The target was a cyclic-phosphate processing Receiver domain-containing protein, possibly represented here by just one domain. The site lay mainly on two helical stretches, where hydrophobic side chains sat among charged and polar ones.

Target sequence: MKIYLDDERATPDGWHRAYWPEEVISHLQNGYVTEVSLDHDLGDDVHGTGYDVILWIEEAVALNGFIPPKIHVHSANSSAVAKMLAGVEAIERLAYSGQAFLSENRTDS

The binder was a 115-residue nanobody with this starting sequence: QLQLVESGGGLVQAGGSMRLSCAASRNISTDLMGWHRQAPGKQRELVAKIFKRGTYYADSVKGRFTISRDNTKNTVYLQMNSLKVEDTAVYYCAADDVPSTEDYWGQGTQVTVSS

Modelled complex:
Amino acid sequence: MKIYLDDERATPDGWHRAYWPEEVISHLQNGYVTEVSLDHDLGDDVHGTGYDVILWIEEAVALNGFIPPKIHVHSANSSAVAKMLAGVEAIERLAYSGQAFLSENRTDS
Amino acid sequence: QLQLVESGGGLVQAGGSMRLSCAASRNISTDLMGWHRQAPGKQRELVAKIFKRGTYYADSVKGRFTISRDNTKNTVYLQMNSLKVEDTAVYYCAADDVPSTEDYWGQGTQVTVSS
Repeated sequence: MKIYLDDERATPDGWHRAYWPEEVISHLQNGYVTEVSLDHDLGDDVHGTGYDVILWIEEAVALNGFIPPKIHVHSANSSAVAKMLAGVEAIERLAYSGQAFLSENRTDS
Repeated sequence: QLQLVESGGGLVQAGGSMRLSCAASRNISTDLMGWHRQAPGKQRELVAKIFKRGTYYADSVKGRFTISRDNTKNTVYLQMNSLKVEDTAVYYCAADDVPSTEDYWGQGTQVTVSS
């Protein structure tokens, strides 16, 4: 499943539309999400932003060995894009390091 | 660069409690911190992790061990309760510096649980 988080833009062909971070997070928890494309501004920052999805993935990778999807950022908000891309880099580093060093090993020789 | 120094290990009776400390040489509030252990003749295994406000525990210690962090002292703790002989191991503090992908380990502290 490929998820498109946006409140305004048309959903690309082959993508599932989500309007809020909790919808994306619910799908991520179900384990069939291969890609996400995240806008930041969703019309109500108190309800949430696309950055909330980044933060959730970061924690899930660090603590639970979650395998992150491919993450795209499609926001026009340049300062938000910068912080979200920094979060994507952190996720990639955690996924690499966590699997190699601090990941739970169930069986190993 | 990060140095980690464990302390608080020793000999304890089964059913007892012990707290391990891991002093870090810098602020660790944004690091992924954890405790691992290695029993004689066994592979090193993850015990607990802490990242920001979230925690993770291995099933074998869940409900008995608590990881915590004091960012004002740059210290991570492992509170171990209801200790079993099977908990006998060298306990290592570990850190993953998320920005740099550098992994850091302490020298370890021995915990011996006698029956």

Every structure and binding outcome described here was computed rather than measured. Residues are numbered sequentially along each chain, not by an antibody scheme.

At the start, the binder's CDR2 loop placed K49, F51, K52 and Y56 against the target helix bearing E58, E59, A62 and L63. Its CDR3 loop met the other stretch, from target A90 to F101. Each round made one or two swaps in the reference, the best design up to that point, and was judged against it.

## Round 1: D103->Y

The predicted verdict on D103->Y in CDR3 was an improvement. The aspartate had only grazed target F101, whereas the tyrosine rested against both A100 and F101. An aromatic ring probably suited this nonpolar patch better than a short, charged side chain. The swap was carried forward.

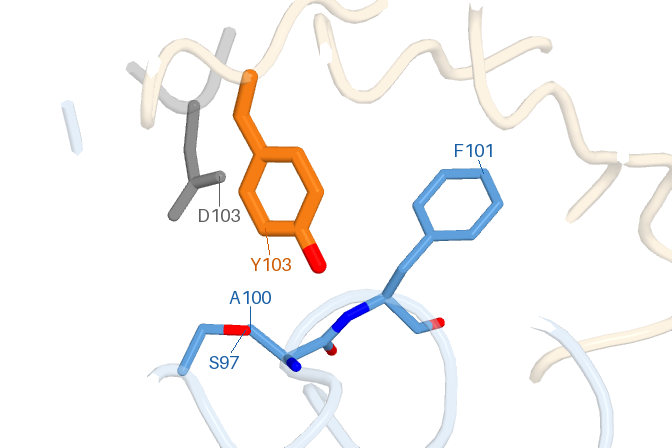
D103->Y, with the old side chain in gray, the new one in orange, and target S97, A100 and F101 in blue. Dashes in these pictures mark polar contacts in a single prediction; a bond that most other predictions lack is treated as absent in the text.

## Round 2: F51->Y

According to the prediction, F51->Y in CDR2 made the binder far better at holding the target. The ring kept its contacts with target E58, E59, A62 and L63, also touched L94, and gained a hydrogen bond to E58. The added hydroxyl apparently gave that carboxylate a partner at no cost in packing. This variant became the reference.

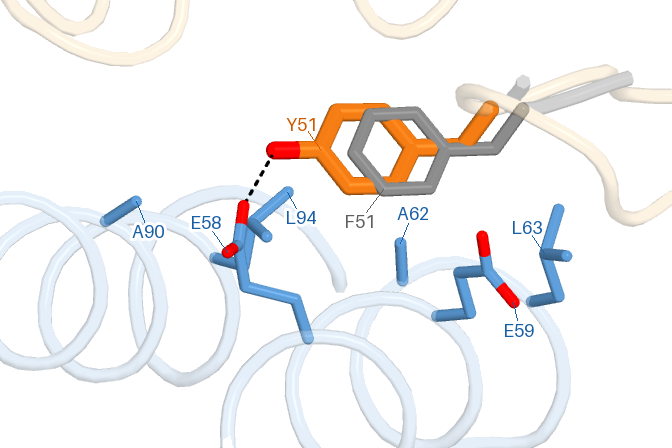
F51->Y among target E58, E59, A62, L63 and L94.

## Round 3: G54->Y and P99->T

After G54->Y in CDR2 and P99->T in CDR3, the binder showed a large loss in predicted affinity. Previously, the glycine had brushed target E59 and L63, and the proline target R93. The variant could not be placed reliably, so no contacts could explain the loss or assign it to either swap.

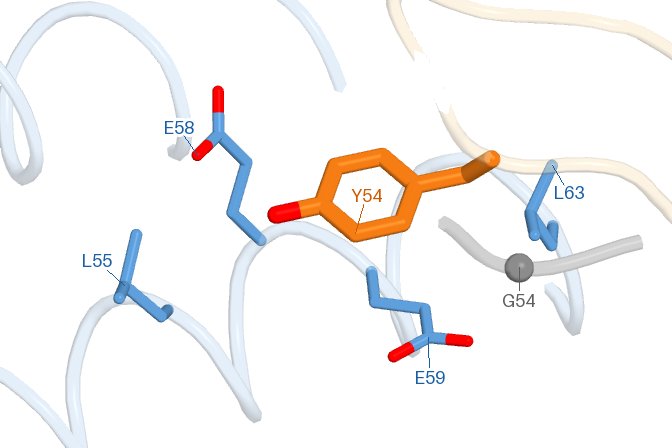
G54->Y with target L55, E58, E59 and L63.

## Round 4: R53->G and Y103->P

Together, R53->G in CDR2 and Y103->P in CDR3 were expected to lower affinity. Glycine gave up the arginine's salt bridge and backbone hydrogen bond to target E59. Proline touched target A100 and F101 but lacked the bond that the tyrosine now made to the backbone of target S97. Either loss could have mattered, and neither swap was kept.

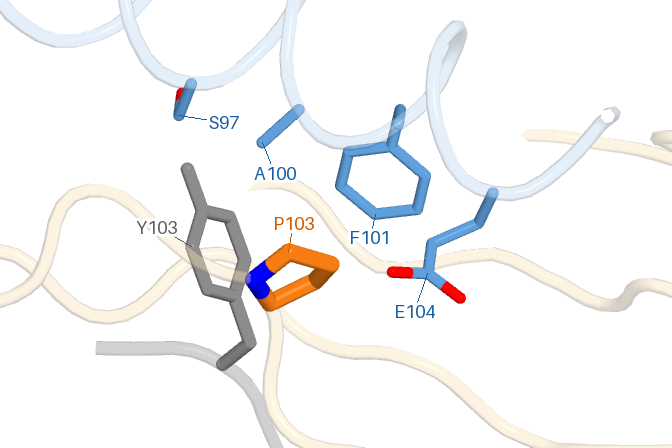
Y103->P with target S97, A100, F101 and E104.

## Round 5: D96->F and T101->A

From what the model said, D96->F and T101->A in CDR3 likely enhanced binding. The aspartate had hydrogen-bonded to target S97 and touched F101. Phenylalanine traded that bond for broad packing across target R93, L94, S97, G98 and F101, while alanine loosened the threonine's contact with target R93. The wider nonpolar cover was a plausible cause, although the swaps were not tested separately. Both entered the reference.

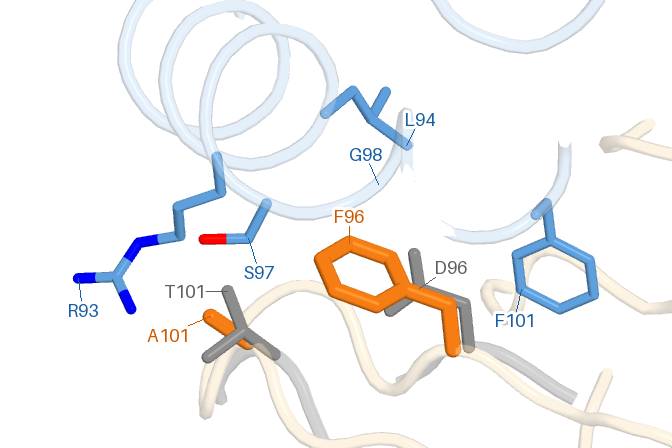
D96->F and T101->A with target R93, L94, S97, G98 and F101.

## Round 6: A94->W and A95->F

The computed result for A94->W with A95->F in CDR3 was a setback. Binder A94 had leaned on target F101 and binder A95 had skimmed it, but neither new ring found a lasting contact. Binder L32 and F96 also lost touch with target F101, suggesting that the bulk disturbed neighbouring packing. The reference stood.

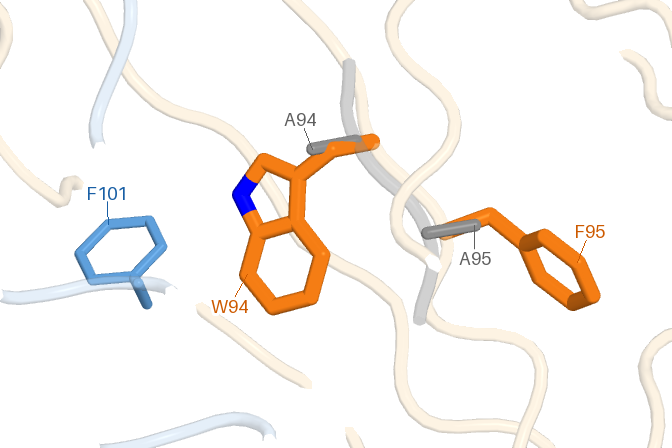
A94->W and A95->F with target F101.

## Round 7: Y51->R

By the prediction, Y51->R left the binder far worse at holding the target. The tyrosine had bonded to target E58 while lying against A62, L63 and L94. Arginine could in principle pair with glutamate, yet no dependable pose emerged. A complementary charge seemingly could not replace the ring's fit.

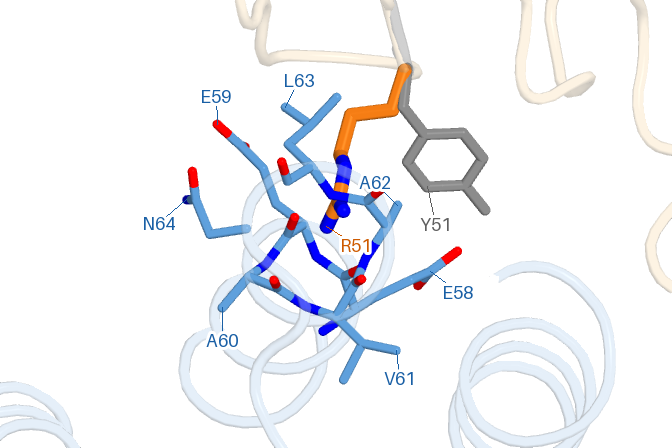
Y51->R laid onto the earlier design's pose, with target residues E58 through N64.

## Round 8: A95->V and V98->W

With A95->V and V98->W in CDR3, modelled affinity fell below that of the reference. The new V95 lacked even the alanine's light contact with target F101, while W98 met target A90, R93 and L94 as valine had. Binder F96 lost contact with target G98 and F101, and binder Y103 lost a hydrogen bond to the backbone of target A100. One or both larger residues may have displaced the loop.

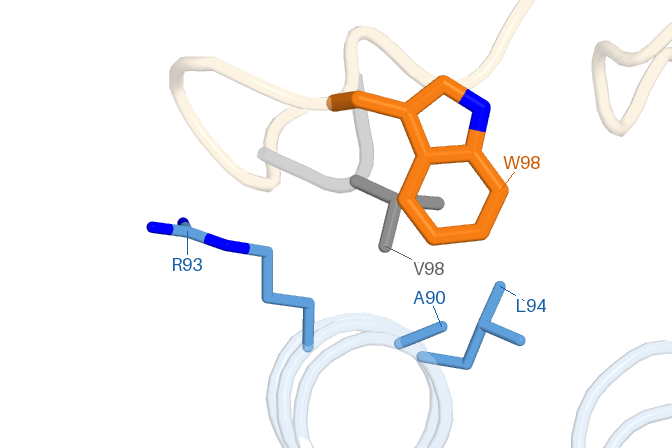
V98->W with target A90, R93 and L94.

## Round 9: L32->Q

L32->Q in CDR1 was expected to reduce affinity. Glutamine preserved the leucine's contacts with target L94 and F101 and added hydrogen bonds to target S97 and the A62 backbone. However, binder F96 parted from target G98, and binder Y103 lost its bond to target A100. The new bonds perhaps failed to repay that disturbance and the cost of stripping water from an amide.

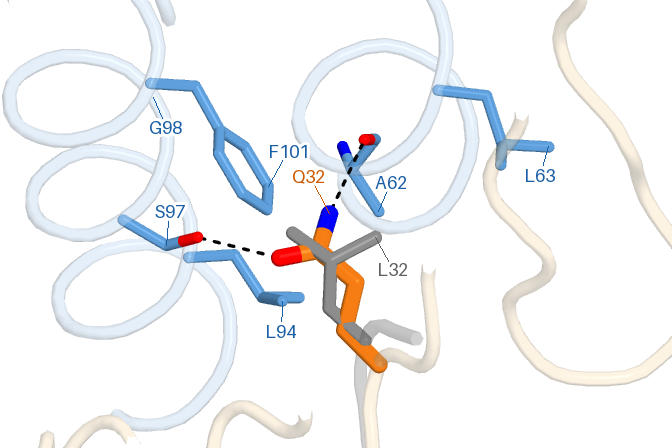
L32->Q among target A62, L94, S97 and F101.

## Round 10: L32->I

The model indicated that L32->I likely diminished binding sharply. Isoleucine still touched target L94 and F101 and also reached A62, but binder F96 left target R93 and binder Y103 again lost its bond to target A100. These shifts hardly explained so large a drop. Since polar and nonpolar replacements both fared worse, leucine's particular shape appeared to matter.

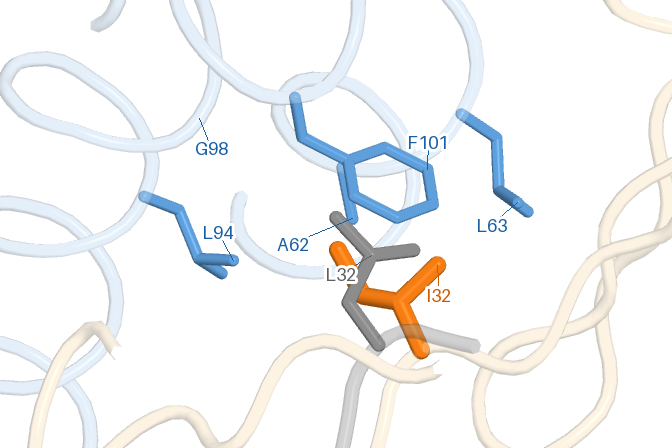
L32->I among target A62, L63, L94 and F101.

## Round 11: P99->T

For P99->T alone, the prediction amounted to a neutral change. Both residues bonded to target R93 through their backbone, an interaction that need not depend on the side chain. This pointed to G54->Y as the likelier problem in round 3, although the reference had changed since then. Proline was retained.

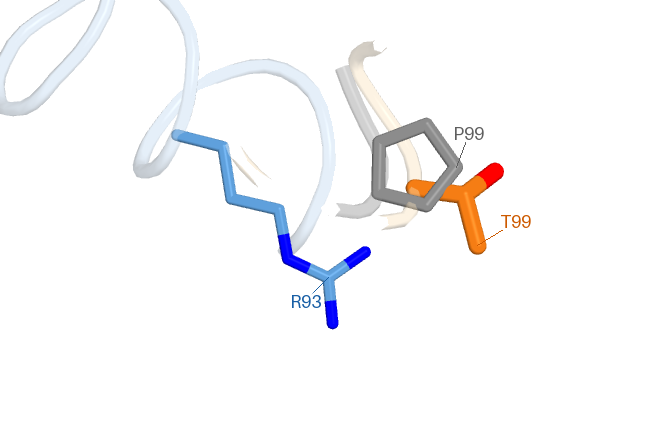
P99->T beside target R93.

## Round 12: Y51->E and Y103->R

According to the prediction, Y51->E with Y103->R made the binder much poorer at holding the target. The tyrosines had supplied packing and hydrogen bonds, one around target E58 and the other along target S97 to F101. Glutamate might have been repelled by target E58, but without a trustworthy pose the two effects could not be separated.

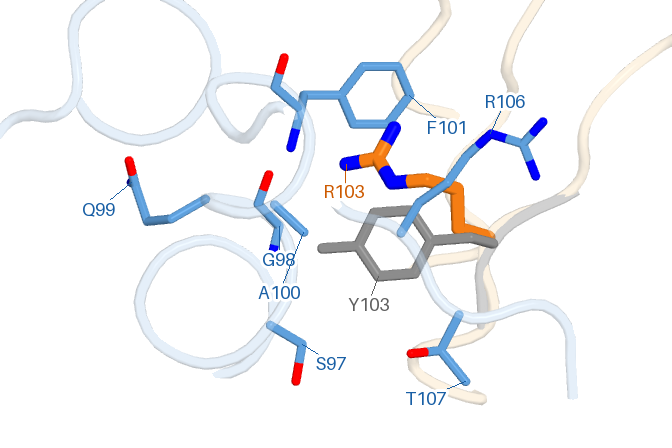
Y103->R laid onto the earlier design's pose, with target S97, A100, F101 and R106.

## Round 13: G54->L and V98->W

After G54->L and V98->W, computed affinity dropped steeply. The glycine had sat at the edge of target E59 and L63, and the valine against target A90, R93 and L94. Both swaps added bulk, so crowding was plausible, but the model offered no convincing arrangement in which to check it.

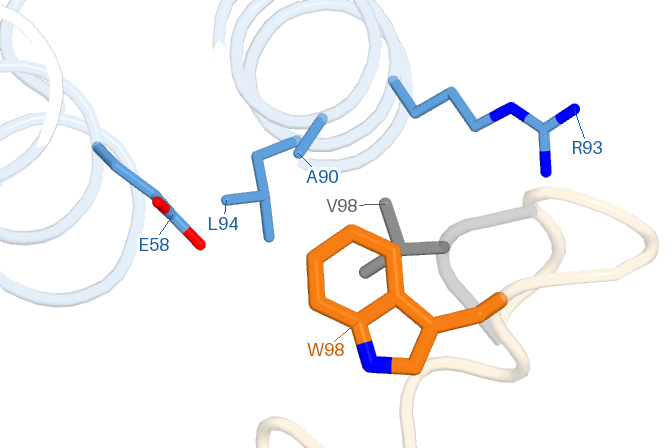
V98->W with target E58, A90, R93 and L94.

## Round 14: G54->S

G54->S was expected to leave affinity about the same. Unlike glycine, serine packed against target E59 and hydrogen-bonded to it. A small polar residue was thus tolerated, but its bond may merely have replaced one with water. The reference kept glycine.

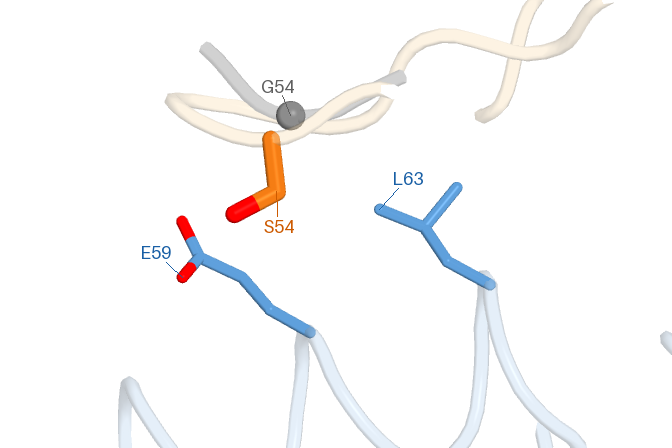
G54->S beside target E59 and L63.

## Round 15: A94->V

Judging by the model, A94->V likely had little effect on binding. Valine did not maintain the alanine's contact with target F101, which suggested that this contact was dispensable and that its loss alone did not explain round 6. The swap was not adopted.

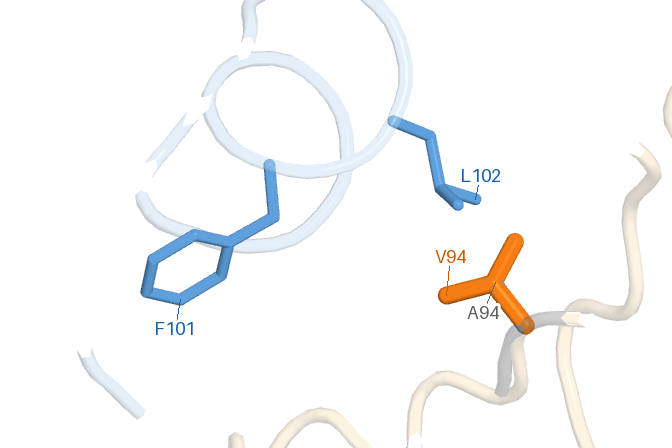
A94->V with target F101 and L102.

## Round 16: A101->H

The predicted verdict on A101->H was a setback. Alanine had made only glancing contact with target R93 and S97. Histidine settled against target R93, but binder F96 lost its own contact there, and binder Y103 lost its bond to target A100. The larger residue may have competed with more useful neighbours.

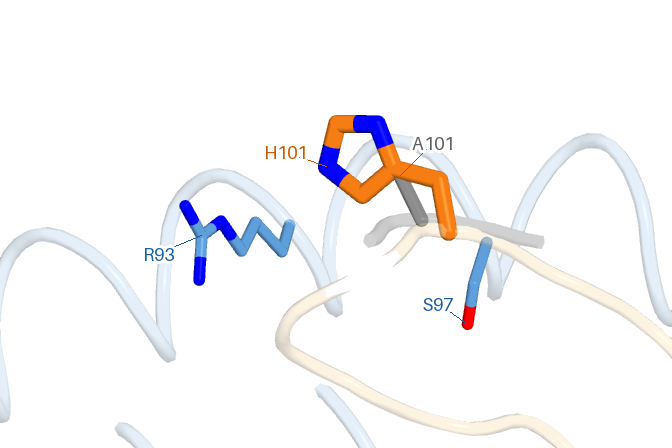
A101->H beside target R93 and S97.

## Round 17: V98->W

In the prediction, V98->W alone made the binder far worse at holding the target. Tryptophan touched target A90, R93 and L94 like valine, but binder F96 came away from target F101 and binder Y103 lost its bond to target A100. Excess bulk fitted all three variants containing this swap, although the contacts did not explain why the loss in round 8 was milder.

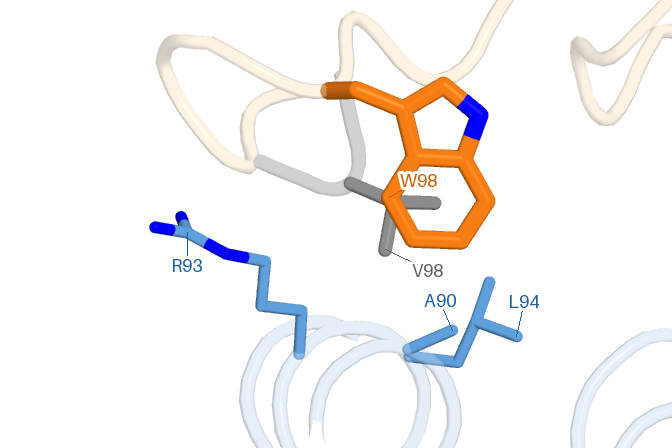
V98->W beside target A90, R93 and L94.

## Round 18: F96->S

F96->S was expected to lower affinity greatly. Serine hydrogen-bonded to target S97, as the original aspartate had, but gave up the ring's packing on target R93, L94, S97, G98 and F101. This supported the inference that broad cover was worth more here than a polar bond.

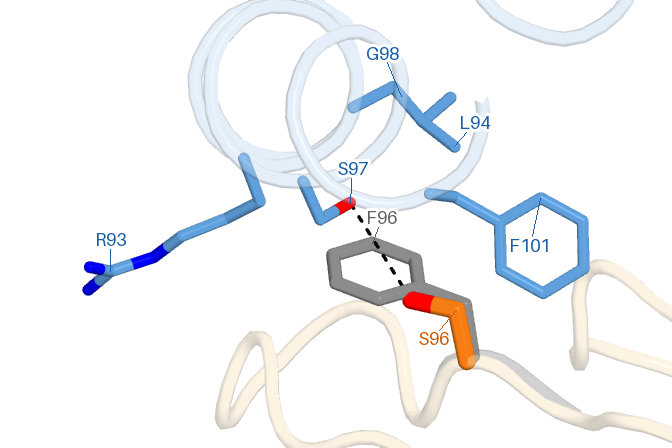
F96->S with target R93, L94, S97, G98 and F101.

## The resulting design

The best design was the round 5 variant, which carried F51->Y, D96->F, T101->A and D103->Y. Its predicted binding ranked far above that of the start, with moderate confidence in the modelled interface.

Final sequence: QLQLVESGGGLVQAGGSMRLSCAASRNISTDLMGWHRQAPGKQRELVAKIYKRGTYYADSVKGRFTISRDNTKNTVYLQMNSLKVEDTAVYYCAAFDVPSAEYYWGQGTQVTVSS

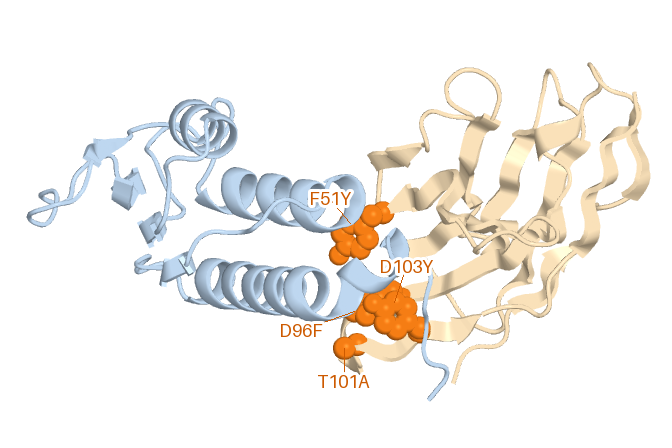
The whole final complex, with the target in pale blue, the binder in pale orange, and side chains that differ from the start as orange spheres.

Against this target, the predictions favored three aromatic residues on the binder. Y51 combined packing with a hydrogen bond to target E58, F96 covered the surface from target R93 to F101, and Y103 lay against target F101 while bonding to the backbone of S97 and A100. Around them, the predictions preferred leucine at binder position 32 and a compact valine at 98. Binder K49, K52 and Y56 also contacted the target, as did framework H36 and W105, but none was varied.

The binder tolerated serine at 54, valine at 94 and threonine at 99 without predicted gain. The predictions argued against charge at 51, a small polar residue at 96, tryptophan at 98 and histidine at 101. Bulky residues at 54, 94 and 95 also looked unfavorable, though only in paired swaps. Overall, they favored well-seated rings with neighbours that left them undisturbed, even over alternatives that made extra contacts of their own.